# Shaping a minibinder against a Flavobacteriaceae protein

The target is Group-specific protein from Flavobacteriaceae: MKPITVNWTINLPNESQIQKMWQELVFDVIDEEFEFINLVKDNVGGDVYFKGFKFHENEIFDWFCSRGRLDEIDFYNNFLLSDKVLKTFNNENNSEKRAFKIDKEPNFDTKDGFVIDGELAALLFHGGAYGSQYKKEPKQIKEKARLFCSQLFYEKYSYDYVRYYTSSTAWNTWFIDFIIDYTYLIVCMETRTIWILAYTDTD

The starting design is an 84-residue minibinder: MSERHRRILEKYSDFIRANPHLGELLEVVVEKAEEAAAKALTEDKEEVKELLEYKAERAIESVRKKYPPEDVEVFEKVVREILG

In silico complex, binder last:
């Protein structure tokens, strides 16, 4: 799929158009396996969630996404708290599903896209679990994180077309709500793709 | 902190002194149990209890991956006493 291009003939969408976007917006869940995610799962004690969301073409979504302005319409909170996204946080360890209750919002902090690989490397380096095989090999950890980011963004696209947000809020019932409740939200503006990495642990 | 929860932590004070990180986690369990008790006054009591128990089991599983089995056994026992 080709990157979104800016259409200068479309004016700032109004409230009615934004509401129509929400009614018509379609996205597919990407449940692809990545080596880096498996490394994180093997080196932390808690639970790790990772999924991508590929949005179909929508004129209003594309208007905001291509300009890096999705945050201006509270898009991320509304998207993450939607039933379709919340259902992807189901815990499959028990045959009885638990209802997700939402009494909090993610409350994202905006971060520079350039630091994504460094922060993901730090996640793997510090890990929660004893026996991290990479603790003494920081170069390999950084290279693994860089490779992972390349897989998500393709080497062709610069970090200028990536938006990065983080949260430390336990914003749904999948989180343990102890000490560690991290969410990393990575927006690939050119490909209509949002990646969500969440990590919850006691310590 | 309720008197009941305080007495439980005092009962296991030697364990907590020997395992300060697990002791810190037990204080978090007490905090969550007291928050759940408060929520149960205005919300579905059974649903609140089920969520608390679910989170406690996930915490125990995480601790089991990080600490010696003999310490985890005591930690789990104390958690269950806190929850009732």
């Amino acid at each position: 799929m080709k990157p979104i291009t800016v259409n200068w003939t479309i004016n700032l969408p109004n409230e009615s158009q934004i509401q129509k976007m929400w009614q018509e917006l379609v996205f597919d869940v990407i449940d692809e396996e990545f080596e880096f995610i498996n490394l994180v799962k093997d080196n932390v004690g808690g639970d790790v969630y990772f999924k991508g969301f590929k949005f179909h073409e929508n004129e209003i979504f594309d208007w905001f996404c291509s300009r890096g302005r999705l945050d201006e319409i509270d898009f991320y909170n509304n998207f993450l708290l939607s039933d379709k996204v919340l259902k992807t946080f189901n815990n499959e360890n028990n045959s009885e599903k638990r209802a997700f209750k939402i009494d909090k919002e993610p409350n994202f902090d905006t971060k520079d896209g350039f630091v994504i690989d460094g922060e993901l490397a730090a996640l793997l380096f510090h890990g929660g679990a004893y026996g991290s095989q990479y603790k003494k090999e920081p170069k390999q950890i950084k290279e693994k994180a860089r490779l992972f980011c390349s897989q998500l963004f393709y080497e062709k696209y610069s970090y200028d077309y990536v938006r990065y947000y983080t949260s430390s809020t336990a914003w749904n019932t999948w989180f343990i709500d102890f000490i560690i409740d991290y969410t990393y939200l990575i927006v690939c503006m050119e490909t209509r793709t949002i990646w969500i990495l969440a990590y919850t642990d006691t310590d | 902190m309720s008197e009941r929860h305080r007495r439980i932590l005092e009962k296991y004070s030697d364990f907590i002194r020997a395992n300060p990180h697990l002791g810190e986690l037990l204080e978090v369990v007490v905090e969550k149990a007291e928050e759940a008790a408060a929520k149960a006054l205005t919300e579905d009591k059974e649903e609140v209890k089920e969520l608390l128990e679910y989170k406690a089991e996930r915490a125990i599983e995480s601790v089991r991956k990080k600490y010696p089995p003999e310490d985890v056994e005591v930690f789990e026992k104390v958690v269950r006493e806190i929850l009732g």

Binder helix 2 lies against a target loop carrying D177 and F178. Helix 3 runs from target R98 and K101, past target I176, to an acidic patch formed by target D47, D201 and D203. All structures and binding effects here are computed rather than measured, and may be mistaken.

Each step modifies the incumbent, the best design so far, and only improvements are carried forward. Residues belong to the binder unless marked as the target's.

## Helix 2 and the target's F178 loop

Q: What does V28→W + K39→E + K66→R do?

A: It is predicted to be harmful. W28 extends valine's contact with target F178 to target I176 and D177, but neighboring V29 and K32 lose packing on that loop. E39 gives up lysine's salt bridge to target D103, while R66, on helix 3, keeps a salt bridge to target D201 but not D203. Crowding and lost charge pairing may both contribute.

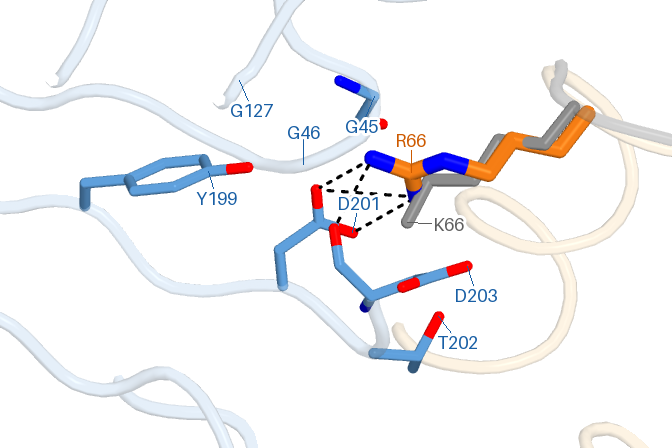
K66→R beside target D201, T202 and D203, with the old side chain gray, the new one orange and target residues blue. Here and below, any dashes link polar atoms that lie close in one sampled model; only those that persist from model to model count as bonds in the text.

Q: How does V29→M, on helix 2, fare?

A: The substitution is computed to be favorable and enters the incumbent. Both side chains rest against target F178, so the contacts alone do not explain the gain. The longer, more flexible methionine may fit the ring better.

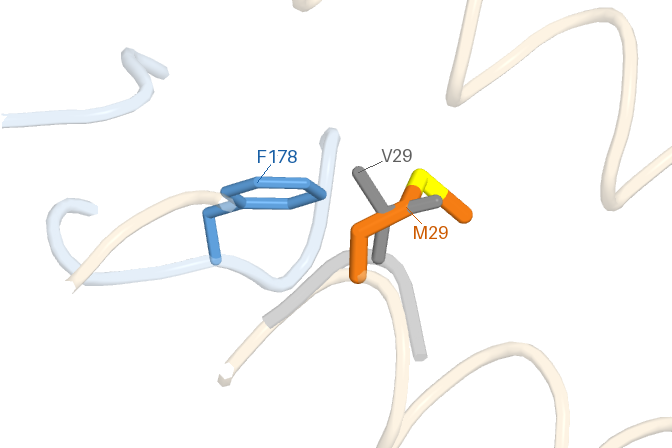
V29→M beside target F178.

## Helix 3 and the acidic patch

Q: What follows from K39→I + Y54→T + R58→K + K66→A?

A: This is predicted to be very harmful, and the binder can no longer be placed reliably. In the incumbent, K39 only grazes target D103, but Y54 lies against target R98 and F100, R58 pairs with target D47, and K66 pairs with target D201 and D203. Shortening these helix 3 side chains together probably removes too much support.

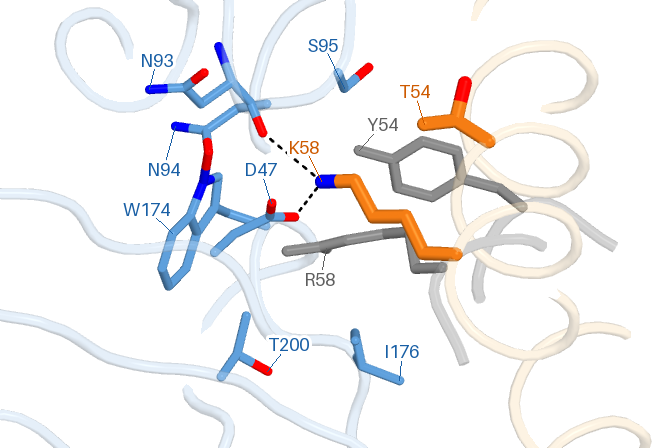
R58→K + Y54→T with target D47, N93, W174 and I176.

Q: And E24→D + L51→F + Y54→R + K66→R?

A: The computed result is strongly unfavorable. Position 24 lets go of target I179, and position 51 of target T173. R54 merely brushes target N93, where tyrosine lay against target R98 and F100. R66 preserves lysine's salt bridges and hydrogen bonds, so the packing lost at the other positions is the likelier cause.

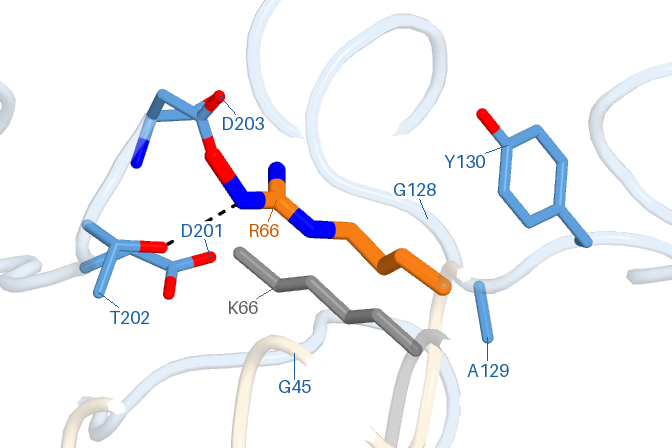
K66→R near target A129, D201, T202 and D203.

Q: What happens with K65→V, near the end of helix 3?

A: Valine is predicted to be harmful here. It still touches target G45 but loses lysine's hydrogen bond to that residue's backbone. That loss may matter, as may valine's branching close to the backbone, which suits helices poorly.

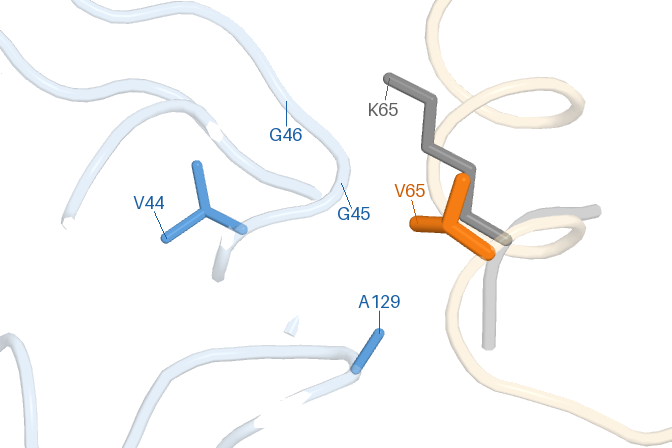
K65→V beside target V44, G45 and G46.

Q: How does E47→V + E50→W + L51→Y + R58→I, all on helix 3, compare?

A: It is computed to be strongly unfavorable. V47 and Y51 reach target F100, and W50 meets target N94, E96 and K97, but the binder shifts and L25 and M29 leave target F178. The salt bridges from E47 to target K101 and from R58 to target D47 disappear, as does R58's hydrogen bond to the target W174 backbone. Extra hydrophobic contact apparently cannot replace these directional interactions.

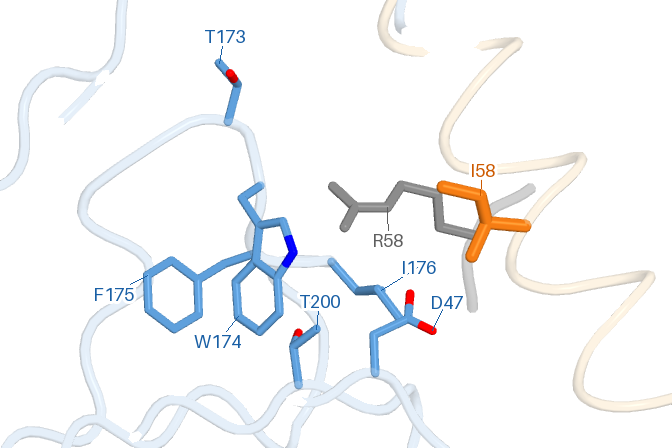
R58→I with target D47, W174 and I176.

Q: What is the effect of R7→E + E50→D + S62→F?

A: This step is predicted to be helpful, and all three substitutions carry forward. Position 7, on helix 1, makes no lasting target contact, and position 50 only skims target R98 in either form. On helix 3, F62 trades serine's hydrogen bonds to target D201 and T202 for broad packing across target G45 to D47, I176 and T200 to T202. V63 also gains contact with target T202, although K65 loses its hydrogen bond.

Glycines leave backbone exposed for a flat ring to lie on, which makes F62 the likeliest contributor, though it is not tested alone.

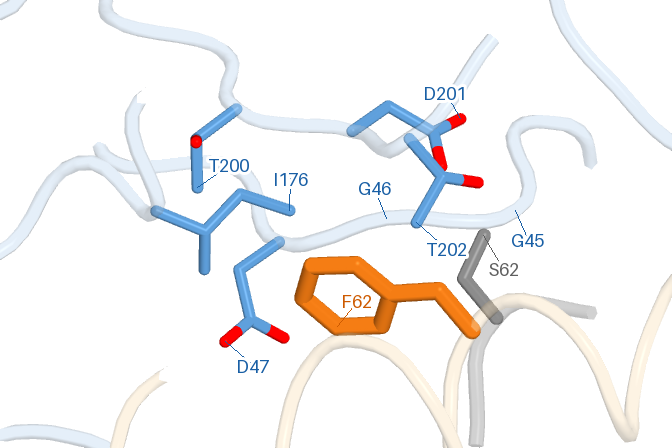
S62→F among target G45, G46, D47, I176 and T200 to T202.

## The binder's outer positions and the surroundings of target F178

Q: What comes of Y12→H + L41→E + A56→V, on helices 1, 2 and 3 respectively?

A: The combination is predicted to be harmless but brings no clear gain, so the incumbent stays. None of these positions holds a steady contact with the target before or after.

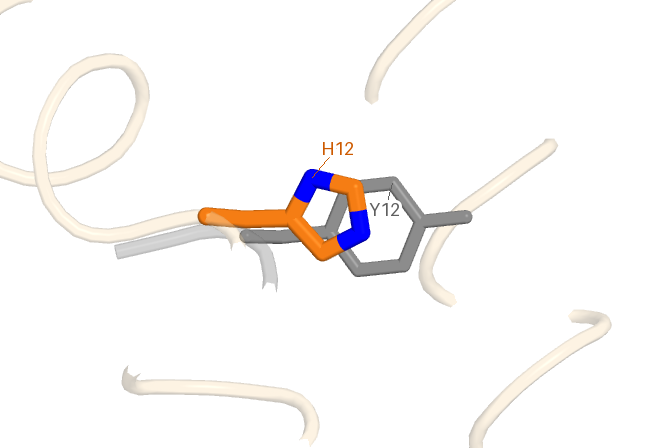
Y12→H, with no target residue near enough to draw.

Q: What about V28→A + L41→E + A56→V + R80→K?

A: This set is computed to be favorable and becomes the incumbent. A28 still touches target F178, and now L25, K32, K55 and V56 do too, although L25 leaves target D203 and K32 loses its hydrogen bond to the target D177 backbone. E41 and K80, the latter on helix 4, stay off the interface.

V56 made no such contact in the previous step, so the smaller residue at 28 may let the target's ring settle between helices 2 and 3. No substitution is isolated, however.

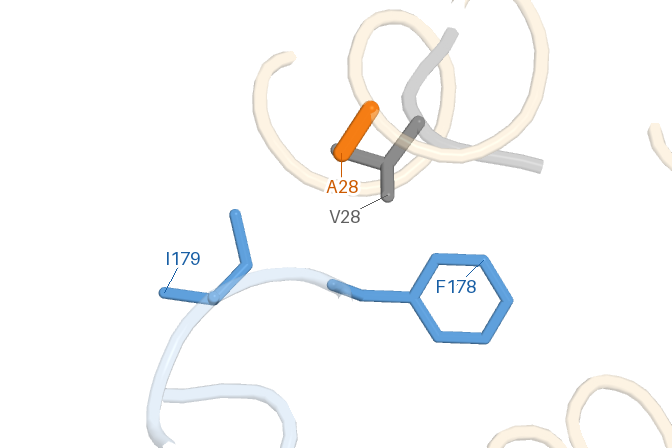
V28→A beside target F178 and I179.

## Helix 3 along the target's loops

Q: How does K55→M, midway along helix 3, turn out?

A: The prediction is that it is harmful. Methionine keeps lysine's contacts with target T173 and I176 but misses target F178. Nearby, Y54 moves from target R98 and F100 to target K97, and E47 loses its salt bridge. Lysine's long hydrocarbon stem can already serve as packing, so a more hydrophobic residue may have little to add.

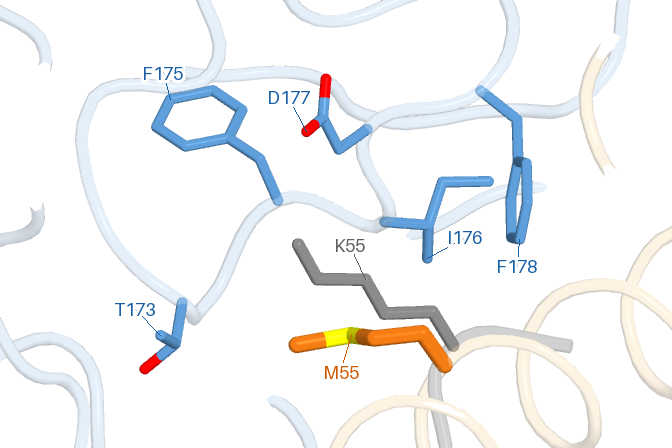
K55→M with target T173, I176 and F178.

Q: What does the neighboring substitution Y54→W do?

A: It is predicted to be harmless, about level with the incumbent, and is not kept. Tryptophan retains the contacts with target R98 and F100 and adds packing and a hydrogen bond to target E96. Either aromatic ring seems adequate, and the extra contacts bring no evident benefit.

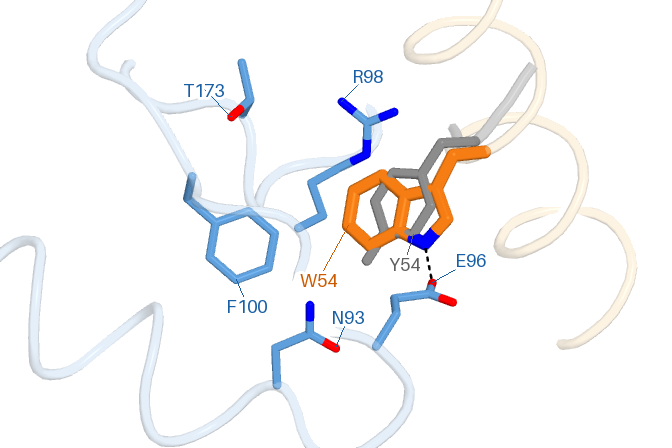
Y54→W near target E96, R98 and F100.

Q: Where does A28→G + E47→T + K55→H lead?

A: The step is computed to be strongly unfavorable. G28 scarcely reaches target F178, and positions 55 and 56 lose that ring. T47 cannot make the salt bridge to target K101. H55 gains hydrogen bonds to the backbone of target T173 and F175, but these apparently fail to compensate. Glycine may also loosen helix 2.

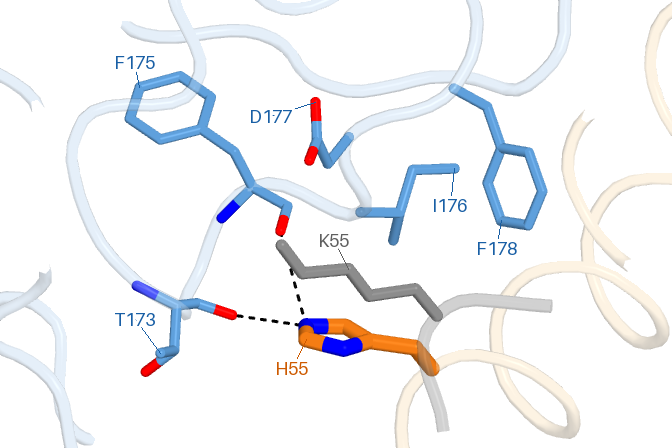
K55→H with target T173, F175, I176 and F178.

Q: How does the design respond to L51→V + K65→S + K66→W?

A: These helix 3 substitutions are together predicted to be very harmful. The shorter V51 hardly reaches target R98 and T173, and S65 only grazes target G45. W66 spreads over target V44, G45 and G128 to Y130 but forfeits lysine's salt bridges to target D201 and D203 and its hydrogen bond to target T202. New salt bridges elsewhere, to target R98 and D103, seem not to offset these losses.

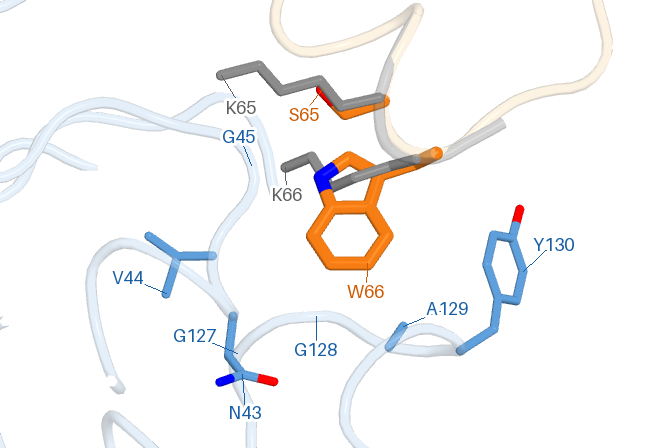
K66→W + K65→S near target V44, G45, A129 and Y130.

## Position 32 and the target's D177

Q: What happens with K32→F alone, on helix 2?

A: A strongly unfavorable effect is computed. Lysine lies along target D177 and F178 and forms a salt bridge with the aspartate. Phenylalanine still touches target D177 but offers no charge to pair with it. The binder shifts, M29 leaves target F178, and E43 ends up near the like-charged target D103. This suggests that K32 helps set the binder's position.

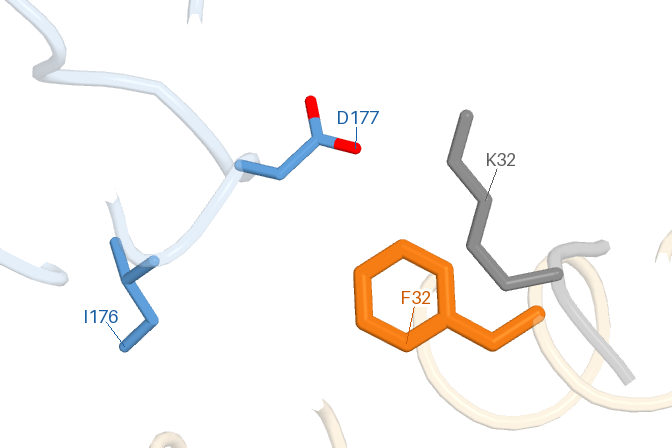
K32→F beside target I176 and D177, with the old binder laid onto the new pose.

Q: And with E24→Q + K32→R + A59→L?

A: This is predicted to be very harmful. The direct contacts do not explain it: R32 keeps the salt bridge to target D177, Q24 settles against target I179, and L59 touches target I176 as well as F178. Elsewhere, L25, E47 and Y54 lose target F178, K101 and R98 respectively. Perhaps the bulkier residues at 32 and 59 crowd the target loop.

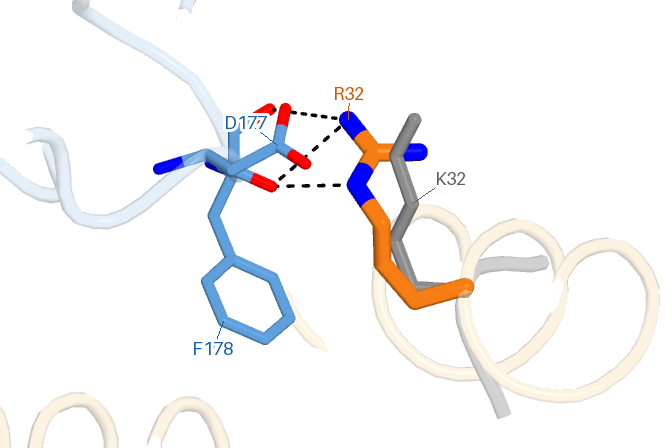
K32→R beside target D177 and F178.

Q: What results from K32→Y + Y54→Q + F62→Y + Y67→N?

A: The combination is computed to be strongly unfavorable. Y32 hydrogen-bonds to the target D177 backbone but lacks the salt bridge. Q54 abandons target R98 and F100, and N67, in the loop after helix 3, loses tyrosine's hydrogen bond to target D203. Y62 keeps most of phenylalanine's packing and adds a hydrogen bond to target D47, so it seems the least likely cause.

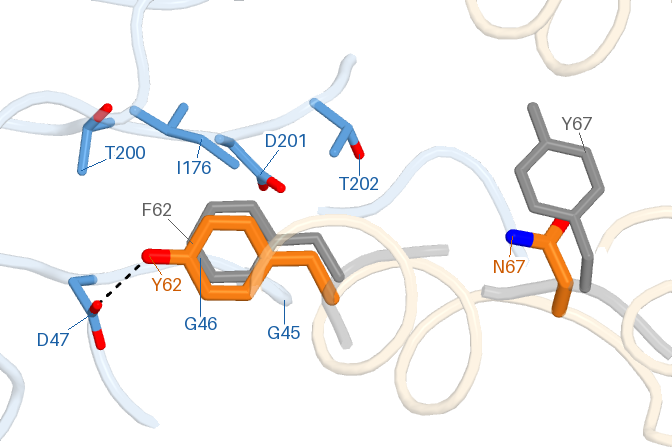
F62→Y + Y67→N with target G45, D47, I176, D201 and T202.

## The whole interface

The best design combines R7→E + V28→A + V29→M + L41→E + E50→D + A56→V + S62→F + R80→K and is predicted to be far more favorable than the start, with a confidently modelled interface.

Its sequence is: MSERHREILEKYSDFIRANPHLGELLEAMVEKAEEAAAKAETEDKEEVKDLLEYKVERAIEFVRKKYPPEDVEVFEKVVKEILG

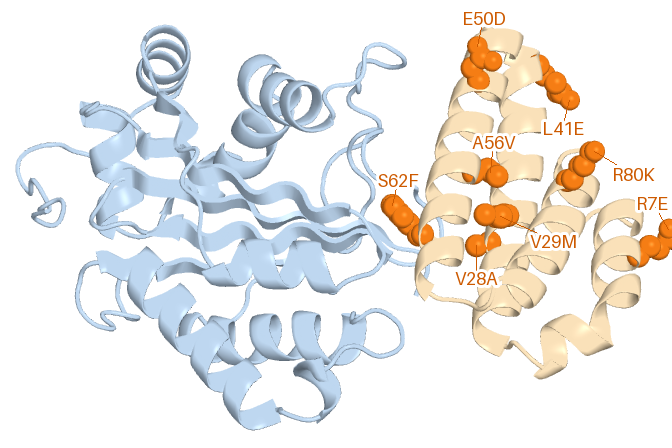
The final complex, with the target pale blue, the binder pale orange and side chains that differ from the start as orange spheres.

The predictions favor a snug, largely hydrophobic cradle for target F178, built from L25, M29, V56, the small A28 and A59, and the long K32 and K55. They also favor phenylalanine at 62 against target G45, G46 and T200 to T202, an aromatic ring at 54 against target R98 and F100, and leucine at 51 beside target T173.

Around that packing, they favor complementary charges: K32 for target D177, R58 for target D47, K66 for target D201 and D203, and E47 for target K101. K65 against target G45 and Y67's hydrogen bond to target D203 complete the edge.

The clearest substitutions to avoid, each predicted to be harmful alone, are K32→F, K55→M and K65→V. With less certainty, the combined steps argue against tryptophan or glycine at 28, extra bulk at 59, a nonaromatic residue at 54, and trading salt bridges for hydrophobic contact.